Student: The target is a Hcy-binding domain-containing protein from the plant bug Lygus hesperus, and domains of this family typically bind homocysteine during methyl transfer. The binder is an 85-residue minibinder. These are the sequences at the outset.
Target: MRGDGSEYSGKYWNDLTSQEYMCLHRHRVEALVNSGVRLLCFETIPCSSEALALLDLLKQYPNVQAWLSFSCRNDHQISNGEIFAEVAAQCWKKGKDQLVAIGVNCMDPYWVSTLFKDLINLDSTVPFVAYPNSGERYDTVIKEWVQGENKKVIADYVQEWLEMGIAYVGGCCRNSSKEIKDIGAVLNKWKKVDRI
Starting binder: RRVYLVHSSEGEFDSLEEVLAEGEEALRAIVPDVTVRRALSELDPEDLPGARFSISVMQLPDGELQAVFVNRRTGRALVLEGRRP

Predicted complex (target, then binder):
């Protein structure tokens, strides 16, 4: 293992075998399943080969469901450069018996609508999950977190994603309790309208 | 139209009580009157200081809530379940 943190960032997308990827995850998956977790979150995945290996591992636990979420480098590619929509559709075909959703996490919320639309265009039946980073950035001059210029926070996008049919929505990393509450408020308002 | 809330984060804790309090707060942020129980704890209190945790909190399709804390150093976990009244 490299000591530069690359195993979690996706910067070193090695051509590991499926068995090697499964070995990397087996112990943690086994521990979580034995603890009674019935929904696993395979998140921040940088490449299709790791995703496909996780689906093979998941099959060894047939009563367990999961979702699969990718890290992205832009609004159409996952971290290793593969096209998100193509990888997601491939993974859905392989794993839909146990997957509750496929999507993206821990990236710019601005990218989510395009990523989701690209997937809809290939297979509109895939339930989509998104929990991006907040729209805030750290300003190194004033040493404070500020809202990016003209950028929205997650809650500002949620209505749009709901209209597109998102199944799971939330936040990742530095999201505050307030931010999660604001997202929840949009969801609750949406649910009330749909109850008519 | 069913849609579910999810949150993934990181944290550090000095005691099991802090982990439980964080988990209860996180579940209440989704469902304010949730009933919380500890489904499993493999955490050793002596392993908490200095460890980073992966935290995932989510609504499940059946209406229950789940919070999972994983000690990144040991791989051990604590699972909380939340039930709507």
């Amino acid at each position: 293992m490299r000591g530069d943190g690359s195993e979690y960032s996706g910067k070193y997308w090695n051509d590991l075998t499926s068995q090697e990827y499964m070995c990397l995850h087996r112990h943690r998956v086994e521990a979580l399943v034995n603890s009674g977790v019935r929904l696993l979150c395979f998140e921040t995945i940088p490449c299709s080969s790791e995703a496909l290996a996780l689906l093979d591992l998941l099959k060894q636990y047939p009563n367990v469901q999961a979702w699969l979420s990718f890290s992205c480098r832009n609004d159409h590619q996952i971290s290793n450069g593969e096209i998100f929509a193509e990888v997601a559709a491939q993974c859905w075909k392989k794993g839909k018996d146990q997957l509750v959703a496929i999507g993206v996490n821990c990236m710019d919320p601005y990218w989510v609508s395009t990523l989701f639309k690209d997937l809809i265009n290939l297979d509109s039946t895939v339930p989509f999950v998104a929990y991006p980073n907040s729209g805030e950035r750290y300003d190194t001059v004033i040493k404070e977190w500020v809202q990016g210029e003209n950028k929205k926070v997650i809650a500002d996008y949620v209505q749009e994603w709901l209209e597109m049919g998102i199944a799971y929505v939330g936040g990742c990393c530095r999201n505050s309790s307030k931010e999660i509450k604001d997202i929840g408020a949009v969801l609750n308002k949406w649910k009330k309208v749909d109850r008519i | 139209r069913r849609v579910y809330l999810v949150h993934s984060s990181e944290g550090e804790f000095d005691s099991l009580e802090e982990v439980l309090a964080e988990g209860e707060e996180a579940l209440r942020a989704i469902v304010p009157d949730v009933t919380v129980r500890r489904a499993l704890s493999e955490l050793d209190p002596e392993d908490l200081p200095g460890a980073r945790f992966s935290i995932s909190v989510m609504q499940l399709p059946d209406g229950e809530l789940q919070a999972v804390f994983v000690n990144r150093r040991t791989g051990r976990a604590l699972v909380l379940e939340g039930r709507r009244p």
What does the binding site look like?

Tutor: It is mostly greasy, with charged spots at its edges. The binder's first strand lies along the target strand around Val169 to Cys173 and shares backbone hydrogen bonds with it. Binder Val6 sits against target Trp67 and Tyr131, and binder Ser8 hydrogen-bonds to target Glu43. Binder Leu5 meets Ile183 and Leu187 on a target helix. Further along, binder Met58 and Leu60 cover target Leu39, binder Asp62 forms a salt bridge with target Arg38, and binder Leu40 and Val79 rest on target Ser35. Every structure and binding effect we discuss is a computed estimate that only experiments could confirm.

Student: The starting design is the baseline, then. What happens with p.Gln59Val + p.Gln66Met, on neighbouring strands of the binder?

Tutor: This mutant is predicted to bind more weakly, so the baseline stays. Gln66 lies against target Val37 and its side chain hydrogen-bonds to the backbone of target Leu39. Met66 keeps Val37 but loses that bond, probably because its side chain is nonpolar. Position 59 has only marginal contact before and none after. The two changes come together, so neither can be blamed alone.

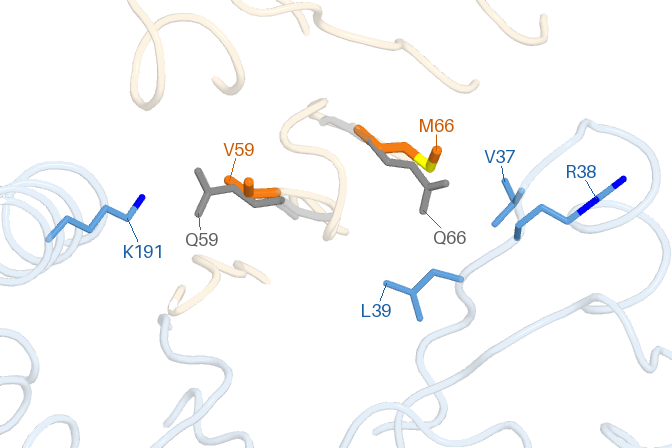
Close-up of p.Gln59Val + p.Gln66Met near target Val37, Arg38, Leu39 and Lys191, with the old side chains gray, the new ones orange and the target's residues blue. The close-ups each come from a single predicted structure, whose polar contacts are dashed; some don't hold up in repeat predictions, and the text doesn't count them.

Student: And p.Leu40Ile + p.Val79Glu, again both on strands?

Tutor: A predicted loss; the baseline is unchanged. Ile40 still rests on target Ser35, as Leu40 does. Val79 also touches Ser35, whereas Glu79 only grazes target Gly36 and Val37. A charged side chain may simply suit this spot less than a greasy one, though the pairing leaves that open.

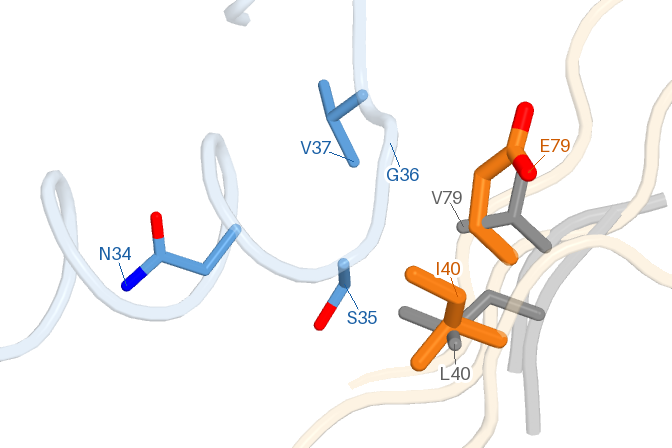
Close-up of p.Leu40Ile + p.Val79Glu near target Asn34, Ser35, Gly36 and Val37.

Student: What about p.Leu5Ile on the first strand, with p.Arg72Phe in a loop?

Tutor: Predicted affinity is essentially unchanged, and neither change is kept. Ile5 holds on to target Leu187 but loses Ile183. Phe72 just reaches target Asp4, where Arg72 touches nothing. Nearby, binder Ala29 gains contact with target Ser177 and Ile180, which perhaps offsets the loss.

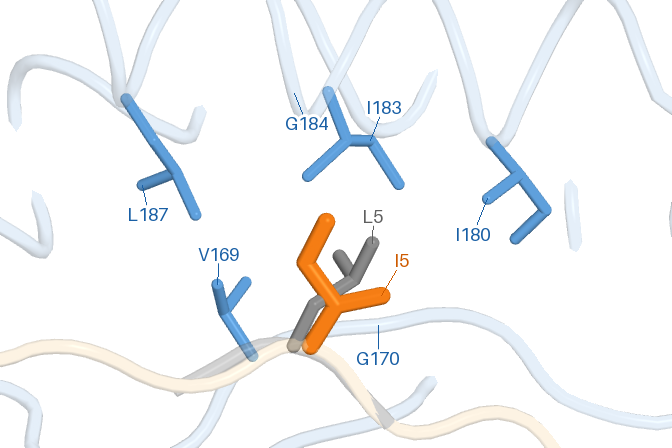
Close-up of p.Leu5Ile near target Val169, Gly170, Ile180, Ile183, Gly184 and Leu187.

Student: Next, p.Val70Thr + p.Arg72Leu?

Tutor: No real difference in predicted affinity, so the baseline remains. Val70 lies at the margin, lightly touching target Arg28 and Leu32, and Thr70 does the same. Leu72 adds only a glancing contact with Arg28. With so little contact altered, a flat result is unsurprising.

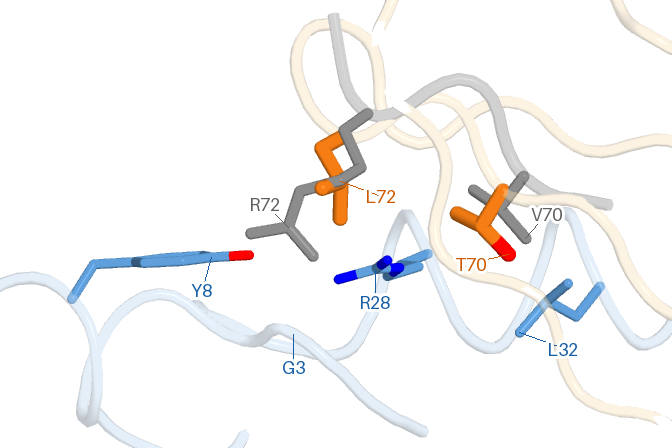
Close-up of p.Val70Thr + p.Arg72Leu near target Gly3, Tyr8, Arg28 and Leu32.

Student: Now p.Glu42Val in a loop, plus p.Met58Gln on the third strand?

Tutor: Predicted affinity decreases, and the baseline stands. Met58 covers target Leu39, Cys41 and Trp67. Gln58 gains a hydrogen bond to the backbone of Leu39 but gives up Cys41, and binder Gln66 loses its own bond to Leu39. A polar side chain probably fits this greasy patch poorly. Position 42 makes only light contact either way, though its share of the loss isn't isolated.

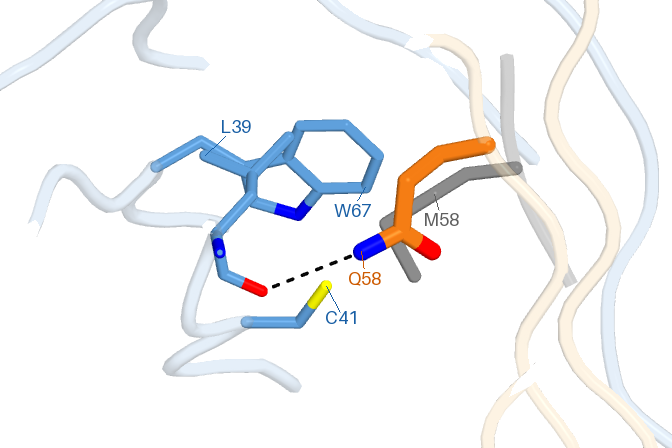
Close-up of p.Met58Gln near target Leu39, Cys41 and Trp67.

Student: How does p.Gln66Arg + p.Arg72Glu fare?

Tutor: It is predicted to bind more weakly, and neither change is adopted. Glu72 does form a salt bridge with target Arg28. Arg66, however, loses both Val37 and the hydrogen bond to Leu39, and binder Asp62 lets go of target Arg38. A new positive charge near Arg38 may be unwelcome, and the gain at position 72 doesn't make up for the losses.

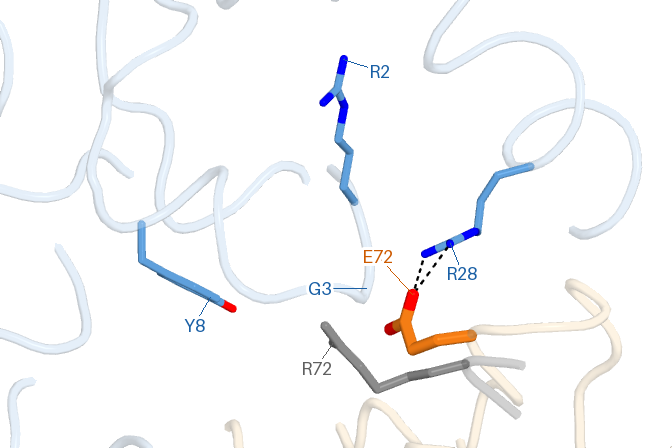
Close-up of p.Arg72Glu near target Arg2, Gly3, Tyr8 and Arg28.

Student: Then p.Ser9Ala + p.Glu25Asp, one on the first strand and one on the helix?

Tutor: Predicted affinity holds level, so the baseline is kept. Position 9 grazes target Cys173 with either side chain, and position 25 touches nothing before or after. Both changes are also small, which fits the result.

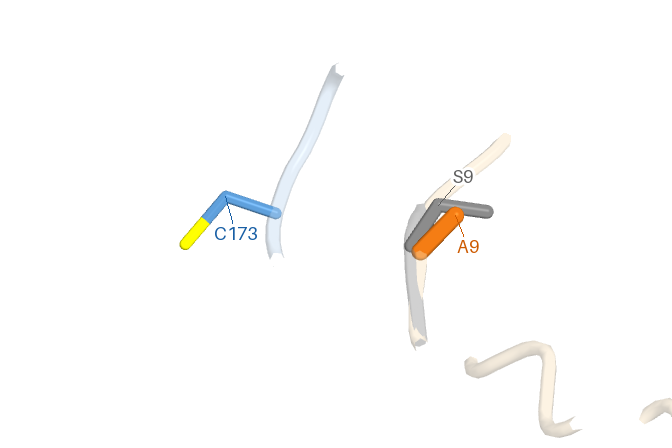
Close-up of p.Ser9Ala near target Cys173.

Student: And p.Glu25Gln + p.Leu40Val?

Tutor: Again there is no meaningful predicted change, and the baseline stays. Val40 rests on target Ser35 just as Leu40 does, and Gln25 stays clear of the target. One greasy side chain replaces another at position 40, so the contact survives.

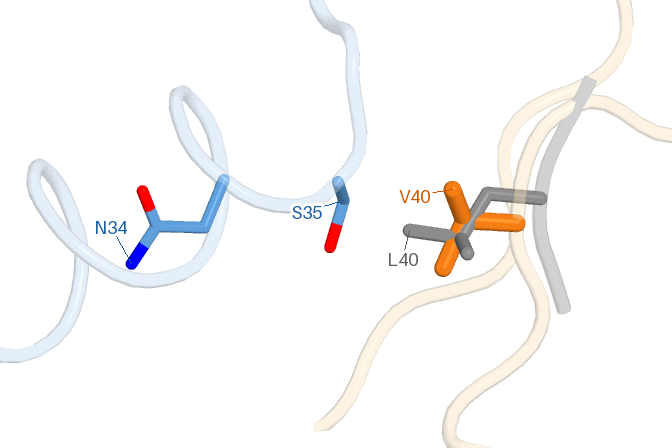
Close-up of p.Leu40Val near target Asn34 and Ser35.

Student: What does p.Arg1Leu + p.Leu5Met do?

Tutor: The prediction is neutral, and the baseline isn't replaced. Arg1 loses its hydrogen bond to the backbone of target Gly165, since Leu1 touches nothing. Met5 spreads further than Leu5, adding target Ile180 and Gly184 to Ile183 and Leu187. The two effects may cancel, but the pair can't show that.

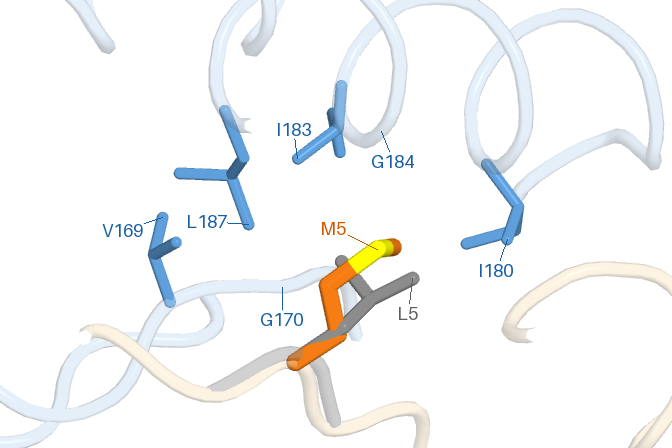
Close-up of p.Leu5Met near target Val169, Gly170, Ile180, Ile183, Gly184 and Leu187.

Student: Here is p.Arg72Asp + p.Gly75Asp, in the loop and the strand that follows it.

Tutor: This one is a predicted gain, and both changes carry forward into a new baseline. Arg72 and Gly75 make no lasting contact. Asp72 forms a salt bridge with target Arg28, plus a hydrogen bond from its backbone. Asp75 also pairs with Arg28 and hydrogen-bonds to target His27. The likely reason is charge: two acids now face a basic residue.

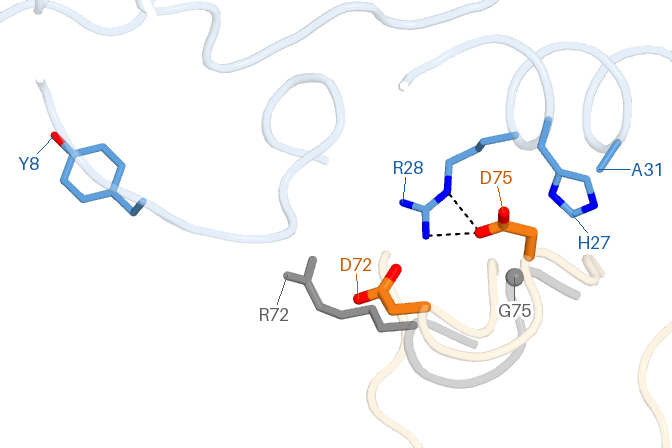
Close-up of p.Arg72Asp + p.Gly75Asp near target Tyr8, His27, Arg28 and Ala31.

Student: On that baseline, what about p.Ser9Met + p.Ile30Met?

Tutor: Predicted affinity increases, and this mutant becomes the baseline. Met30, on the helix, reaches target Ile180, which Ile30 does not. Met9 still only skims target Cys173. Elsewhere, binder His7 gains a hydrogen bond to the backbone of target Asn175, while binder Met58 loses Trp67. Added greasy contact at Ile180 may help, but the credit can't be divided.

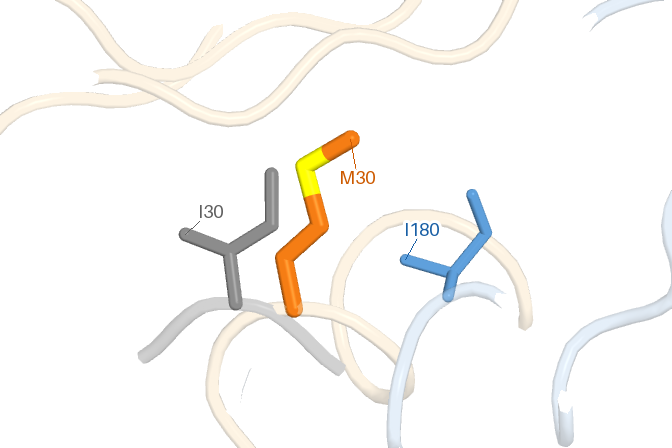
Close-up of p.Ile30Met near target Ile180.

Student: Next, p.Glu10Ile + p.Val70Ile?

Tutor: Predicted affinity is about level, so the baseline doesn't move. Ile70 keeps target Arg28 and adds Leu32, probably through its extra size, but binder Leu40 loses Ser35. Position 10 is out of the target's reach with either residue.

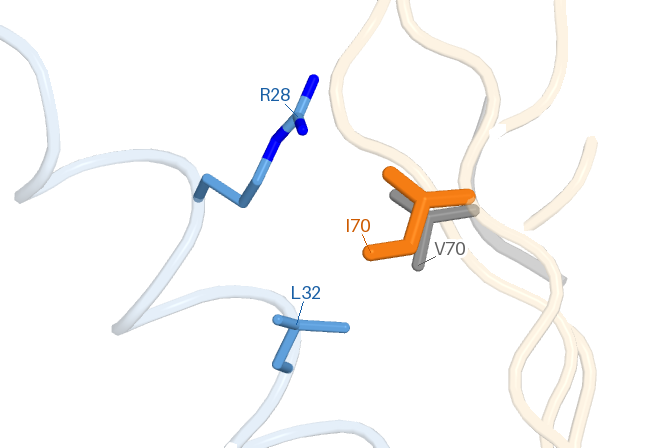
Close-up of p.Val70Ile near target Arg28 and Leu32.

Student: Now p.Leu40Ala + p.Asp75Gly, which puts the starting residue back at position 75?

Tutor: Surprisingly, the prediction barely shifts, and the baseline is retained. Ala40 still sits on target Ser35. Gly75 loses the salt bridge to target Arg28 and the bond to His27, and even Asp72 loses its salt bridge. Binder Gln66 regains its hydrogen bond to the backbone of Leu39, but the contacts don't fully explain why so much loss costs so little.

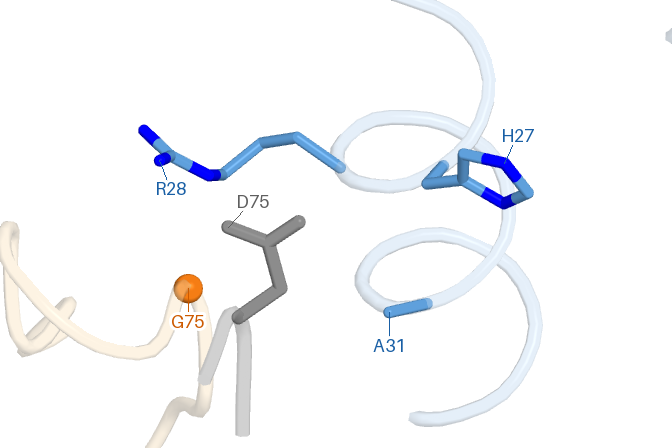
Close-up of p.Asp75Gly near target His27, Arg28 and Ala31.

Student: What comes of p.His7Gln + p.Met58Ala?

Tutor: The mutant is predicted to bind more tightly, and both changes join the baseline. Gln7 keeps its place against target Asn175 and Ile180 and still hydrogen-bonds to Asn175. Ala58 trades Leu39 and Cys41 for Trp67, while binder Ser56 picks up Cys41. On the helix, Glu25 gains a hydrogen bond to target Ser177, though Met30 loses Ile180. No single contact clearly accounts for the gain.

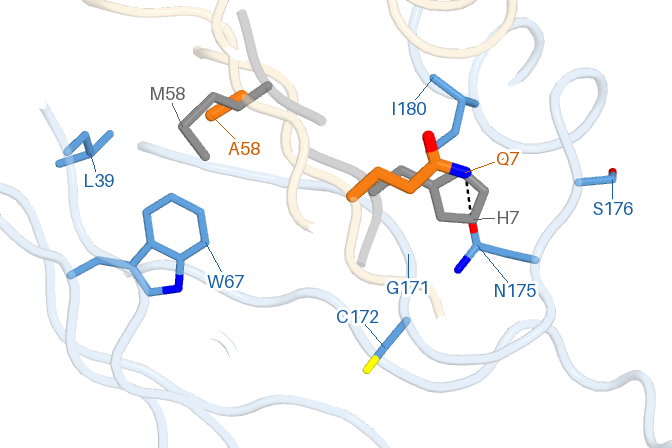
Close-up of p.His7Gln + p.Met58Ala near target Leu39, Trp67, Gly171, Cys172, Asn175, Ser176 and Ile180.

Student: And p.Val6Trp + p.Gln7Thr, side by side on the first strand?

Tutor: A large predicted loss, and the baseline stays put. Trp6 keeps the backbone hydrogen bonds and still touches target Trp67 and Tyr131, but it swaps Tyr168 for Cys41. Thr7 keeps Ile180 and loses Asn175, and Glu25 loses Ser177. Trp is far bulkier than Val and Thr shorter than Gln, so both may hurt; the mutant can't say which matters more.

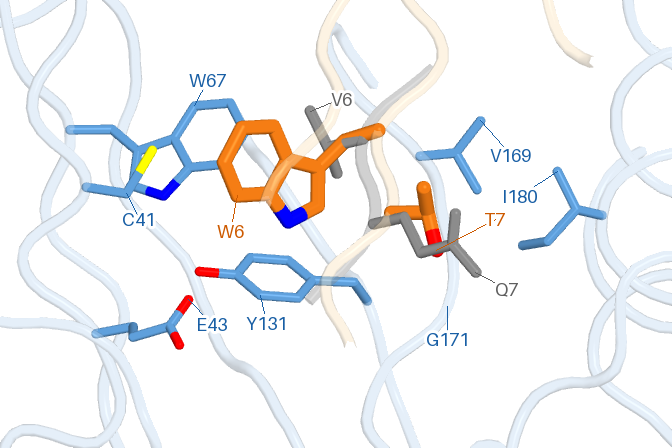
Close-up of p.Val6Trp + p.Gln7Thr near target Cys41, Glu43, Trp67, Tyr131, Val169, Gly171 and Ile180.

Student: How about p.Glu17Ala + p.Pro45Asp?

Tutor: Predicted affinity stays where it is, and so does the baseline. Neither position touches the target before or after the change, so little effect is expected. The only contact to go is binder Ser56 on target Cys41.

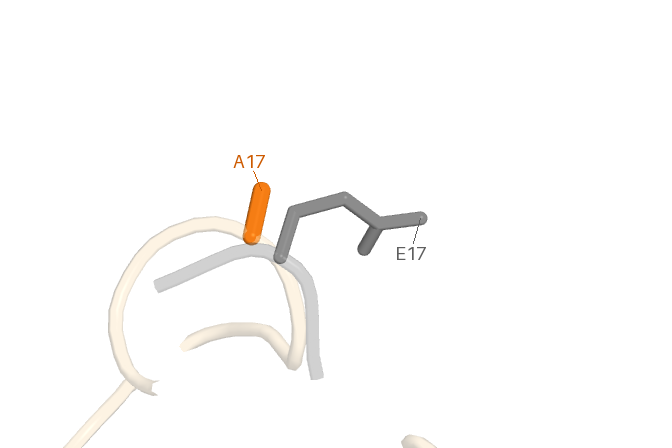
Close-up of p.Glu17Ala, with no target residue near enough to be drawn.

Student: Then p.Ala26Ile on the helix, with p.Ala39Val on the second strand?

Tutor: Predicted affinity is lower, and neither change is carried forward. Ile26 just reaches target Ile180 and Val39 just reaches Ser35, where both alanines touch nothing. Meanwhile binder Gln7 loses Asn175 and binder Val70 loses Leu32. The added bulk may disturb better contacts nearby.

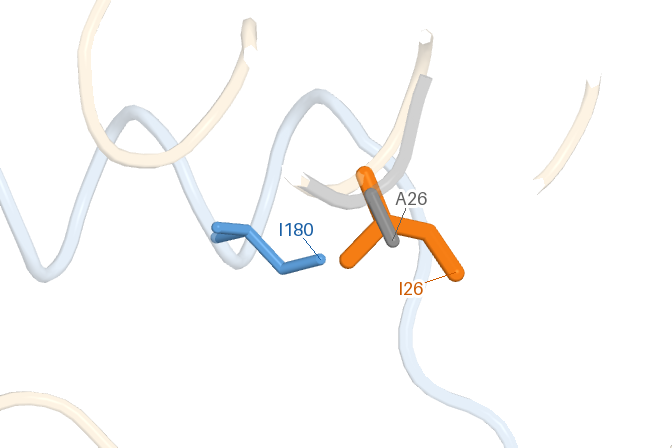
Close-up of p.Ala26Ile near target Ile180.

Student: And p.Ala39Val + p.Glu42Leu?

Tutor: The prediction is flat, and the baseline holds. Val39 touches nothing here, while Leu42 settles on target Ser35, where Glu42 makes only light contact. Since Val39 does no visible harm in this pair, Ile26 looks the likelier problem in the previous mutant, though that isn't proven.

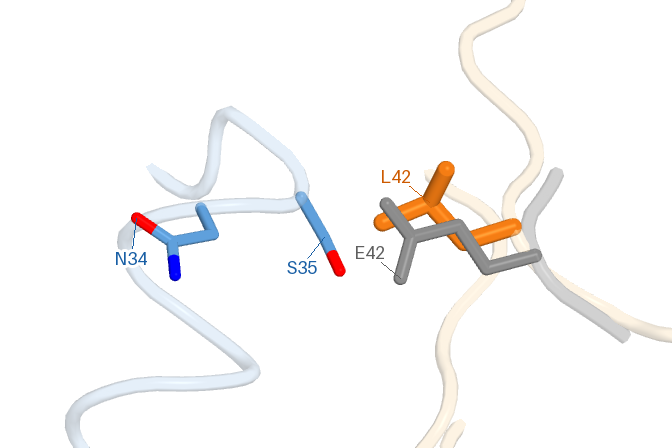
Close-up of p.Glu42Leu near target Asn34 and Ser35.

Student: Which design stands best after all of these?

Tutor: The baseline set by p.His7Gln + p.Met58Ala. It also carries p.Arg72Asp + p.Gly75Asp and p.Ser9Met + p.Ile30Met, and its predicted affinity is far higher than the starting design's.
Best design: RRVYLVQSMEGEFDSLEEVLAEGEEALRAMVPDVTVRRALSELDPEDLPGARFSISVAQLPDGELQAVFVNDRTDRALVLEGRRP

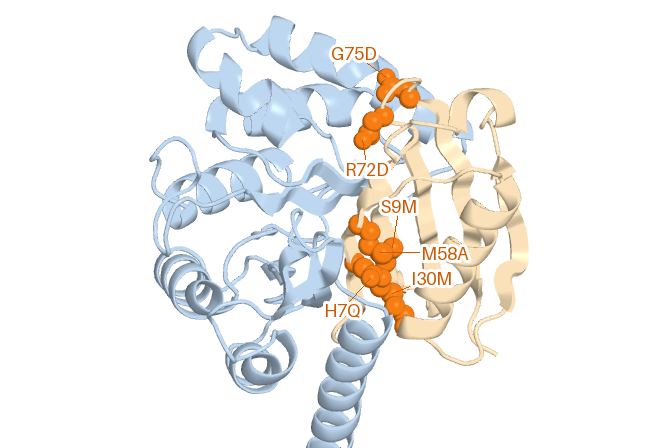
The whole final complex, with the target pale blue, the binder pale orange and the side chains that differ from the start as orange spheres.

Student: So what does this target want from a binder?

Tutor: The predictions favor a first strand that keeps its backbone pairing with the target strand from Ala167 to Cys173. Position 6 suits a mid-sized greasy residue such as Val, and Trp is best avoided there. Position 7 seems to want a polar side chain that reaches target Asn175, as His and Gln do and Thr does not. Those two warnings come from one shared mutant. Position 5 needs a greasy residue against the target helix, and Leu, Ile and Met all serve.

On the neighbouring strands, Gln66 looks worth keeping for its bond to the backbone of Leu39, since Met and Arg both appear in weaker mutants, each with a partner change. Position 58 appears to prefer a nonpolar side chain: Ala features in a gain and Gln in a loss, again with partners.

Near target Arg28, acids at 72 and 75 look favorable as a pair, yet restoring Gly75 alongside Ala40 costs little, so Asp75 may not be essential. Asp62 and Glu64 pair with target Arg38 in the best design, which argues against adding positive charge beside them.

Positions 40 and 70 tolerate several small or greasy residues. The predictions give reason to be wary of Glu at 79 and of extra bulk at 26, though neither is tested alone.